Scientist: The target is large ribosomal subunit protein bL21 from Blattabacterium.

Target sequence: MTYAIANIKNKQFKLIENQYIYVPHVSSNVGEIILLDQVFLFHKEGELFLGNPFLEEINVKIEVLQHVKGKKIIIFKKKRRKGYQVKNGFRPLFSKIKIISFLEKKQEKK

Starting minibinder: QGEKMSEEETKKLLNKYRERFKEILPPKELEKVMKEIYIVLKHLNRDIQKEVIEDIFEFYKENQ

Predicted structure:
């Protein structure tokens, strides 16, 4: 199985080709292709690449499919001994993305 | 989930796998591999760390 571990909006995700995942909202438009360059690890059948901390030779090509709001989350805080209760509503933003492919850059000879 | 592990928690996890790696790696390679894994792990969330180190171990086990 081929996969990469990469940063998307400061969260780490295991990315598999042709997978659909929800990530924190990205500012790109629906239909746009993004190259992820903060790749920590790339596992290819028979090969394993570990970054220090990033692999410079690997990018992950993704497509933004849609932007969605998550379900409303009630944040409930209770202050002890005061009977204090606070309820706040919050709907986090997410982007649905597709993992298109892994791009392996060829290094020039040195 | 998405919570970063402390350096101590990361080293503890790596130490748990150290004995397993010792059984499948040449002694000269063990410390090199442990360092390489640590450099990656220290940047990963708790859930991802555990999955990643198991995957790395299985890779070396299958390719020894």
């Amino acid at each position: 199985m081929t996969y990469a571990i990469a940063n998307i909006k400061n969260k780490q995700f295991k990315l598999i080709e042709n997978q659909y995942i929800y990530v924190p909202h990205v500012s790109s438009n629906v239909g746009e292709i993004i190259l992820l360059d903060q790749v920590f690890l790339f596992h290819k059948e028979g090969e394993l690449f570990l970054g220090n901390p990033f692999l410079e030779e690997i990018n992950v090509k993704i497509e933004v499919l849609q932007h969605v709001k998550g379900k409303k989350i009630i944040i409930f805080k209770k202050k002890r001994r005061k009977g204090y209760q606070v309820k706040n509503g919050f709907r986090p933003l997410f982007s649905k993305i597709k993992i298109i492919s892994f791009l392996e850059k060829k290094q020039e000879k040195k | 989930q998405g919570e970063k592990m402390s350096e101590e928690e990361t080293k503890k996890l790596l130490n748990k796998y150290r004995e397993r790696f010792k059984e499948i790696l040449p002694p000269k390679e063990l410390e090199k591999v442990m360092k390489e894994i640590y450099i990656v792990l220290k940047h990963l969330n708790r859930d991802i760390q555990k999955e990643v180190i198991e995957d790395i171990f299985e890779f070396y086990k299958e390719n020894q």

All structures here, and every gain, loss or lack of change in binding, are computed rather than measured.

The first trial is K16E in the binder's first helix. What does it do?

Colleague: K16 has no stable contact with the target, and predicted affinity is about the same after the substitution. Glutamate makes no lasting contact either, so the charge here probably matters little. The starting design remains the baseline, our best design so far.

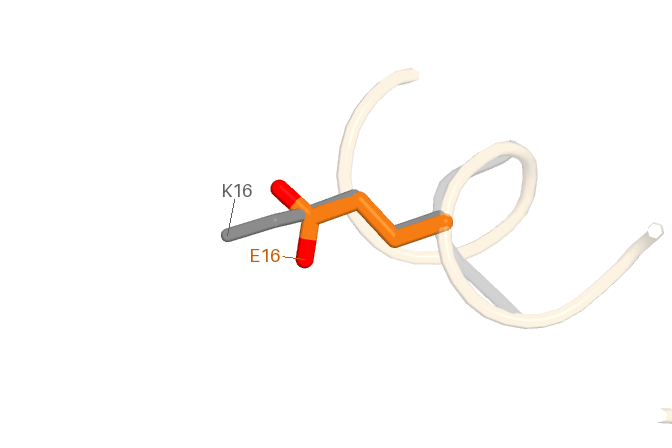
K16E has no target residue near enough to draw; close-ups show the old side chain in gray, the new one in orange and target residues in blue. The close-ups each come from a single predicted structure, whose polar contacts are dashed; the discussion ignores those that don't recur across predictions.

Scientist: What about I39N in helix 2 with L44V in the following loop?

Colleague: I39 rests against target N52, and L44 against target Q12 and F40. The pair is predicted to impair binding and is dropped. N39 only grazes target G51 and N52, while V44 keeps Q12 but loses F40. Either loss of packing could be responsible.

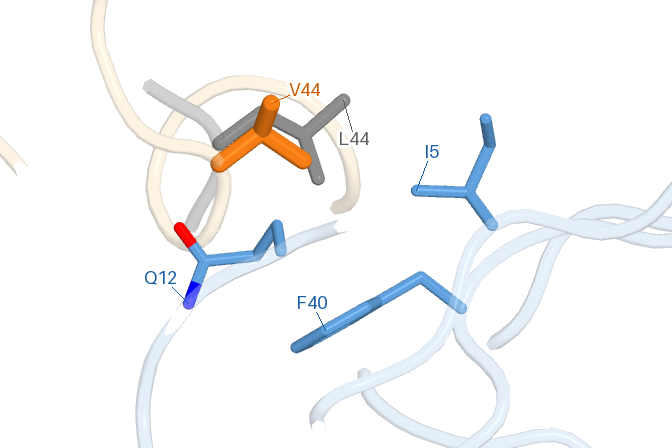
L44V with target I5, Q12 and F40.

Scientist: And I56T, in helix 3?

Colleague: I56 lies against target L41 and L48. Computed binding goes down, so isoleucine stays. Threonine hardly reaches either leucine, and its hydroxyl probably suits this nonpolar patch poorly.

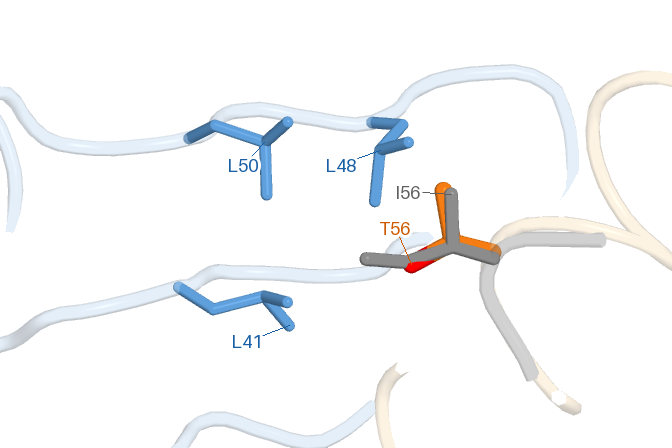
I56T with target L41, L48 and L50.

Scientist: How does T10I fare in helix 1?

Colleague: T10 makes no lasting target contact. Predicted affinity is higher, and T10I joins the baseline. I10 has no stable contact either, but binder N45 gains a hydrogen bond to the target's N10 backbone and packing against Q12, and binder I48 meets target F13. Binder E51 loses its packing with target K14, and binder D55 its hydrogen bond to target Y3. The benefit seems indirect, perhaps through how the helices settle.

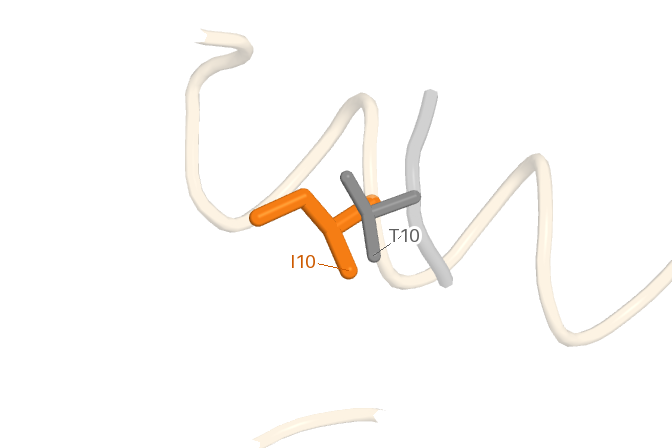
T10I, with no target residue close enough to show.

Scientist: What happens with N45S in the binder's loop?

Colleague: N45 hydrogen-bonds to the target's N10 backbone, and engages target Q12 through both packing and a backbone hydrogen bond. The variant is inferior by the score and is set aside. Serine keeps only the backbone bond to Q12, probably being too short for the rest, although binder D55 regains its bond to target Y3.

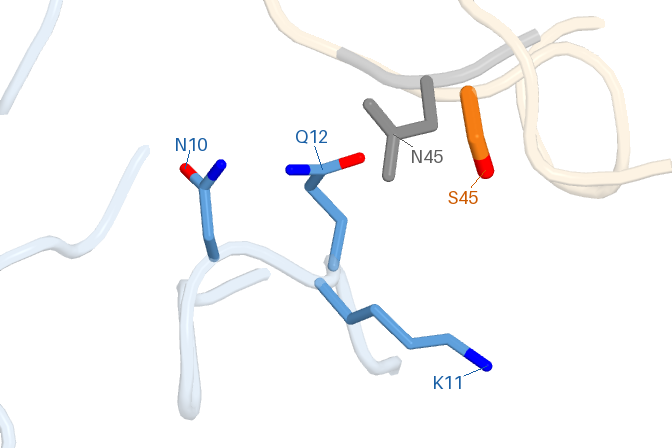
N45S beside target N10, K11 and Q12.

Scientist: Suppose helix 2 takes both E36I and I39V?

Colleague: E36 just brushes target L50, and I39 sits against target N52. Predicted affinity is far lower, so neither is kept. Yet I36 packs against L50, V39 still meets N52, and binder D55 bonds to target Y3. These contacts don't explain the drop or single out either substitution.

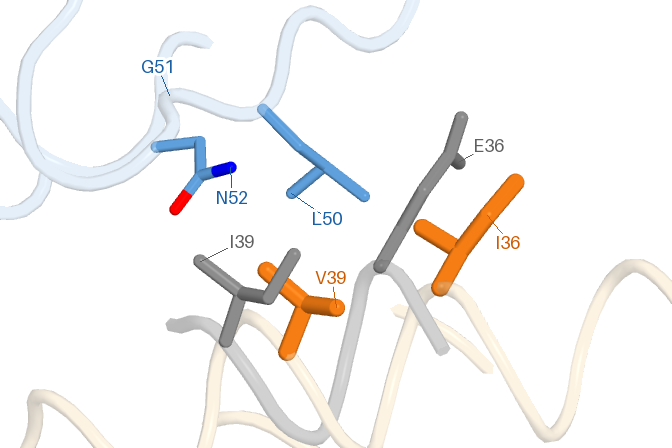
I39V and E36I with target L50, G51 and N52.

Scientist: What does L44S do?

Colleague: It replaces the leucine lying against target Q12 and F40. Computed binding goes down sharply, and the baseline stands. The variant has no reliably predicted placement on the target, which suggests that a small polar residue cannot supply the packing needed here.

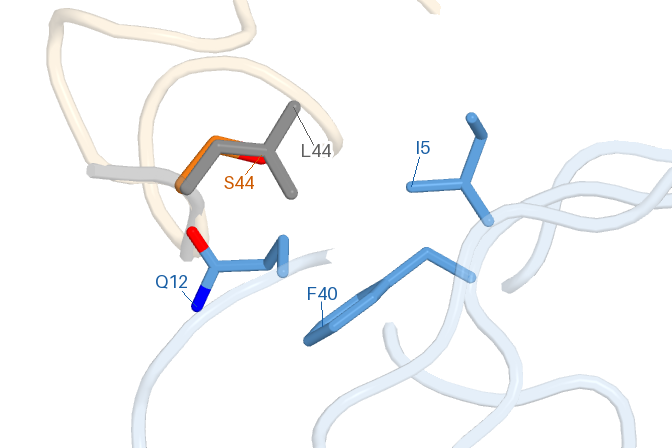
L44S laid onto the earlier design's pose, with target I5, Q12 and F40.

Scientist: And N45Q together with V52Y?

Colleague: N45 bonds to target N10 and Q12, while V52, in helix 3, touches target I5. This pair is far inferior by the score and is discarded. No binding arrangement emerges with confidence. The longer amide might misplace a hydrogen bond, or tyrosine might crowd I5, but their effects can't be separated.

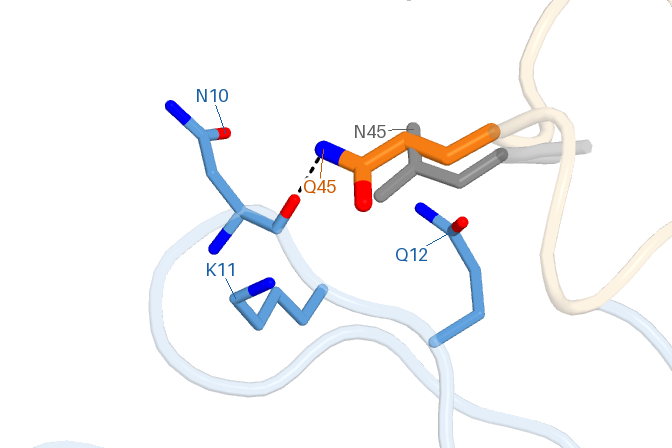
N45Q with target N10, K11 and Q12.

Scientist: How about V33L with F59H?

Colleague: V33, in helix 2, has no persistent target contact; F59, in helix 3, lies along target H43, G46, E47 and L48. Together the substitutions are predicted to improve binding, and both enter the baseline. H59 keeps those neighbours, and L33 skims target L50. Binder I39 gains target P53, while binder I48 loses target I5. A more polar ring may suit the area around E47, though neither substitution can be credited alone.

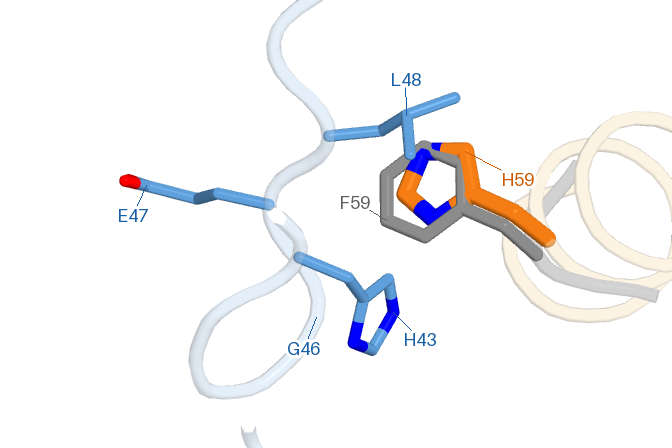
F59H with target H43, G46, E47 and L48.

Scientist: What comes of I56V?

Colleague: I56 now contacts target L41, L48 and L50. Computed binding goes up, so V56 is carried forward. It retains L48 and L50. Binder V40 gains target F40 and binder D55 bonds to target Y3, while binder I48, V52 and H59 lose target F13, I5 and G46, respectively. Valine and threonine are similar in size, so threonine's earlier problem was probably polarity.

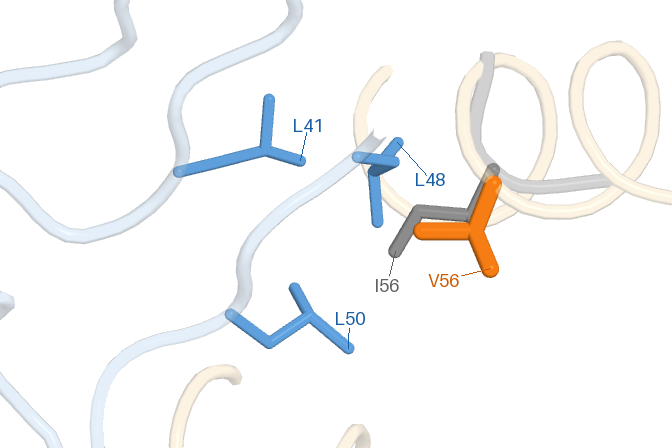
I56V beside target L41, L48 and L50.

Scientist: And I48M in the binder's loop?

Colleague: In this baseline, I48 leans on target Q12. With methionine, predicted affinity is much lower, and I48 stays. M48 reaches target I5, Q12 and F13, and binder H59 regains target G46. However, binder N45 loses its bond to target N10 and its packing against Q12. The longer side chain may win its contacts by displacing the loop.

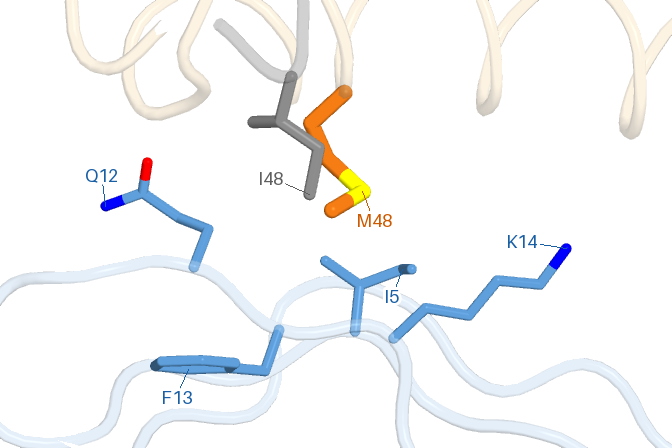
I48M with target I5, Q12, F13 and K14.

Scientist: What is the result of L44D?

Colleague: L44 still rests against target Q12 and F40. Aspartate is predicted to impair binding severely and is rejected. As with serine, the binder cannot be placed with confidence. Burying a charge beside F40 is probably costly, and all the replacements so far fit a need for leucine's nonpolar reach.

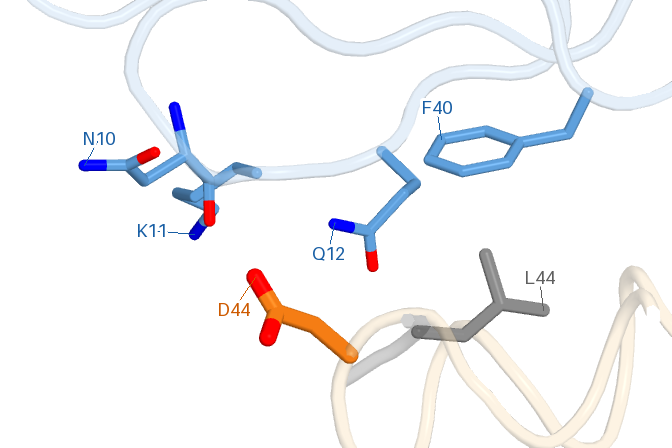
L44D laid onto the earlier design's pose, with target N10, K11, Q12 and F40.

Scientist: What about H43M in the binder's helix 2?

Colleague: That histidine contacts target F40 and P53. Computed binding is essentially unchanged, so the baseline keeps H43. Methionine holds both contacts and adds target F54, suggesting that either side chain covers this patch adequately.

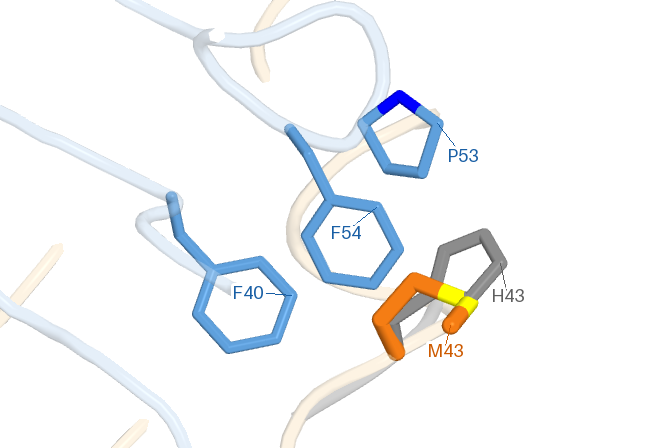
H43M with target F40, P53 and F54.

Scientist: How do I37L and I48Y do together?

Colleague: I37, in helix 2, grazes target L50, and I48 meets target Q12. The variant is far inferior by the score and isn't kept. L37 settles against L50, while Y48 contacts target I5, Q12, F13 and K14 and hydrogen-bonds to Q12's backbone. Other contacts form too, but binder V40 loses target F40, binder L44 loses Q12, and binder N45 loses its bond to target N10. As with methionine, bulk at binder position 48 may disturb the loop, though I37L could contribute.

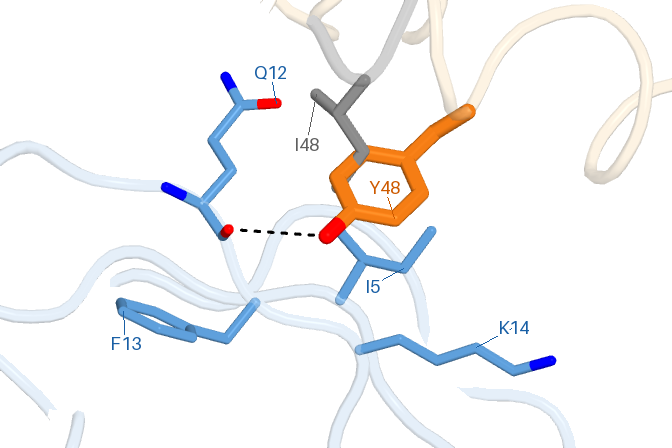
I48Y among target I5, Q12, F13 and K14.

Scientist: And I39L by itself?

Colleague: I39 fits against N52 and P53 in a target loop. Predicted affinity is lower, leaving the baseline as it is. Leucine only brushes those residues. Since it is the same size as isoleucine, the position of the branch probably matters.

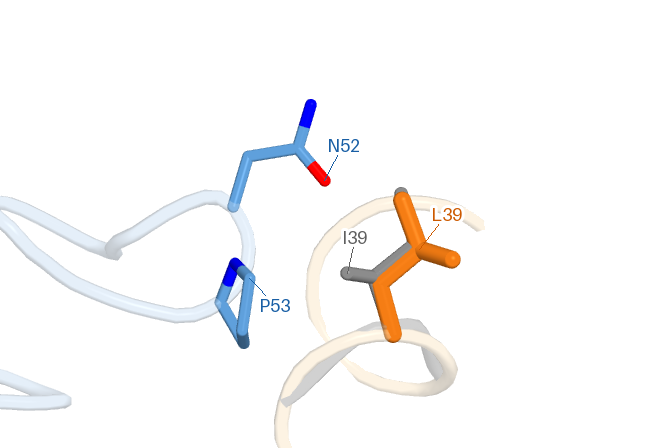
I39L with target N52 and P53.

Scientist: What does N63D do at the end of helix 3?

Colleague: N63 hydrogen-bonds to the backbone of target G46. Computed binding goes down steeply, so asparagine stays. D63 loses the bond and scarcely meets G46. The amide likely donates a hydrogen bond to a backbone carbonyl, which charged aspartate cannot do.

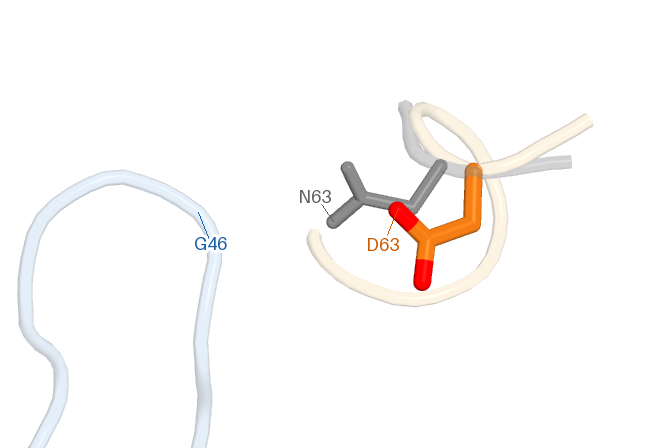
N63D beside target G46.

Scientist: How about D55L in the same helix?

Colleague: D55 forms a hydrogen bond with target Y3 and a salt bridge with target K14. The leucine variant is superior by the score and becomes the baseline. L55 packs against both residues, although the polar links go, as does binder E51's salt bridge to K14. Covering the tyrosine ring and lysine's hydrocarbon stem may be worth more than polar pairings that compete with water.

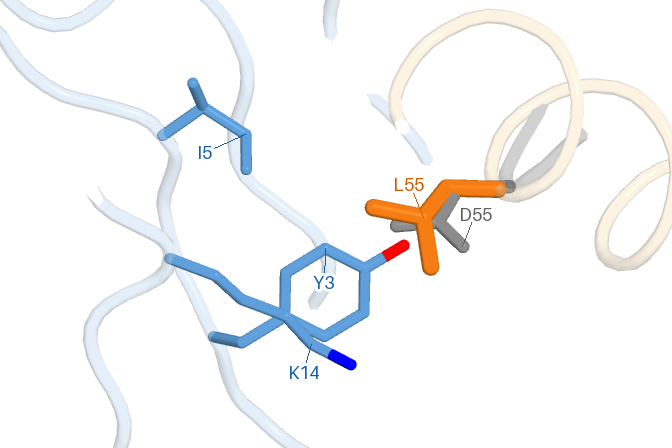
D55L with target Y3, I5 and K14.

Scientist: What happens with E36Q?

Colleague: E36 makes only glancing contact with target L50. Predicted affinity is about level, and the substitution isn't adopted. Glutamine lightly touches target L50 and G51, so the charge at this peripheral position seems unimportant.

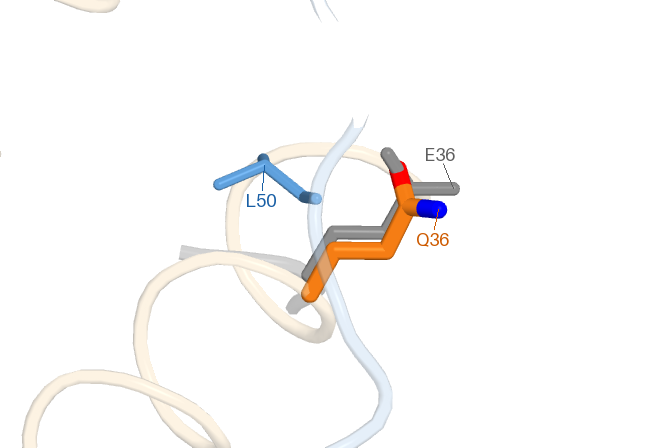
E36Q beside target L50.

Scientist: And I39R combined with L55Y?

Colleague: I39 rests on target N52 and P53, and L55 on target Y3 and K14. The combination is predicted to impair binding and is dropped. R39 only skims N52 and P53, whereas Y55 keeps Y3 and K14 and adds target I5. Looser packing at binder position 39 would echo I39L, but tyrosine's share is unknown.

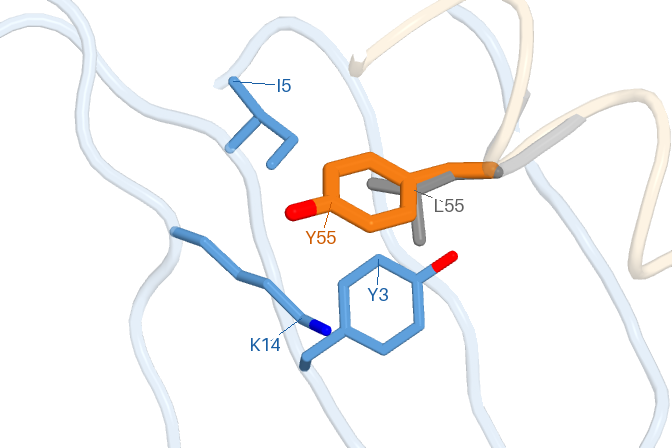
L55Y with target Y3, I5 and K14.

Scientist: Which design is best overall?

Colleague: The one carrying T10I, V33L, D55L, I56V and F59H. Its predicted affinity is far higher than the starting design's, and its interface is modelled with confidence.

Final sequence: QGEKMSEEEIKKLLNKYRERFKEILPPKELEKLMKEIYIVLKHLNRDIQKEVIELVFEHYKENQ

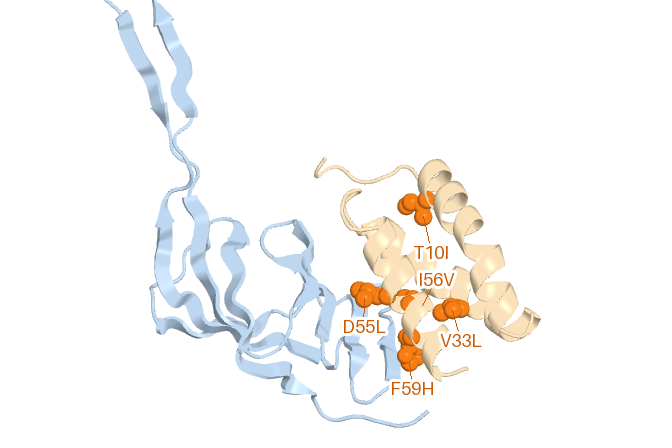
The whole final complex, with the target in pale blue, the binder in pale orange and side chains that differ from the start as orange spheres.

Scientist: So what does this target want from a binder?

Colleague: The predictions favor closely fitting nonpolar side chains: isoleucine at binder position 39 against target N52 and P53, leucine at 44 against target Q12 and F40, leucine at 55 against target Y3 and K14, and valine at 56 against target L48. Binder V40 and V52 add packing against target F40 and I5, respectively, and binder H59 covers target E47 and L48. Binder position 43 accepts histidine or methionine.

They also favor asparagines at binder positions 45 and 63, which bond to the target backbone at N10 and G46. They argue against small polar or acidic residues at binder position 44, threonine at 56, aspartate at 63, reshaping 39, and longer or bulkier residues at 48. Extra contacts appear to be a poor trade when the binder's loop loses its hydrogen bond to target N10.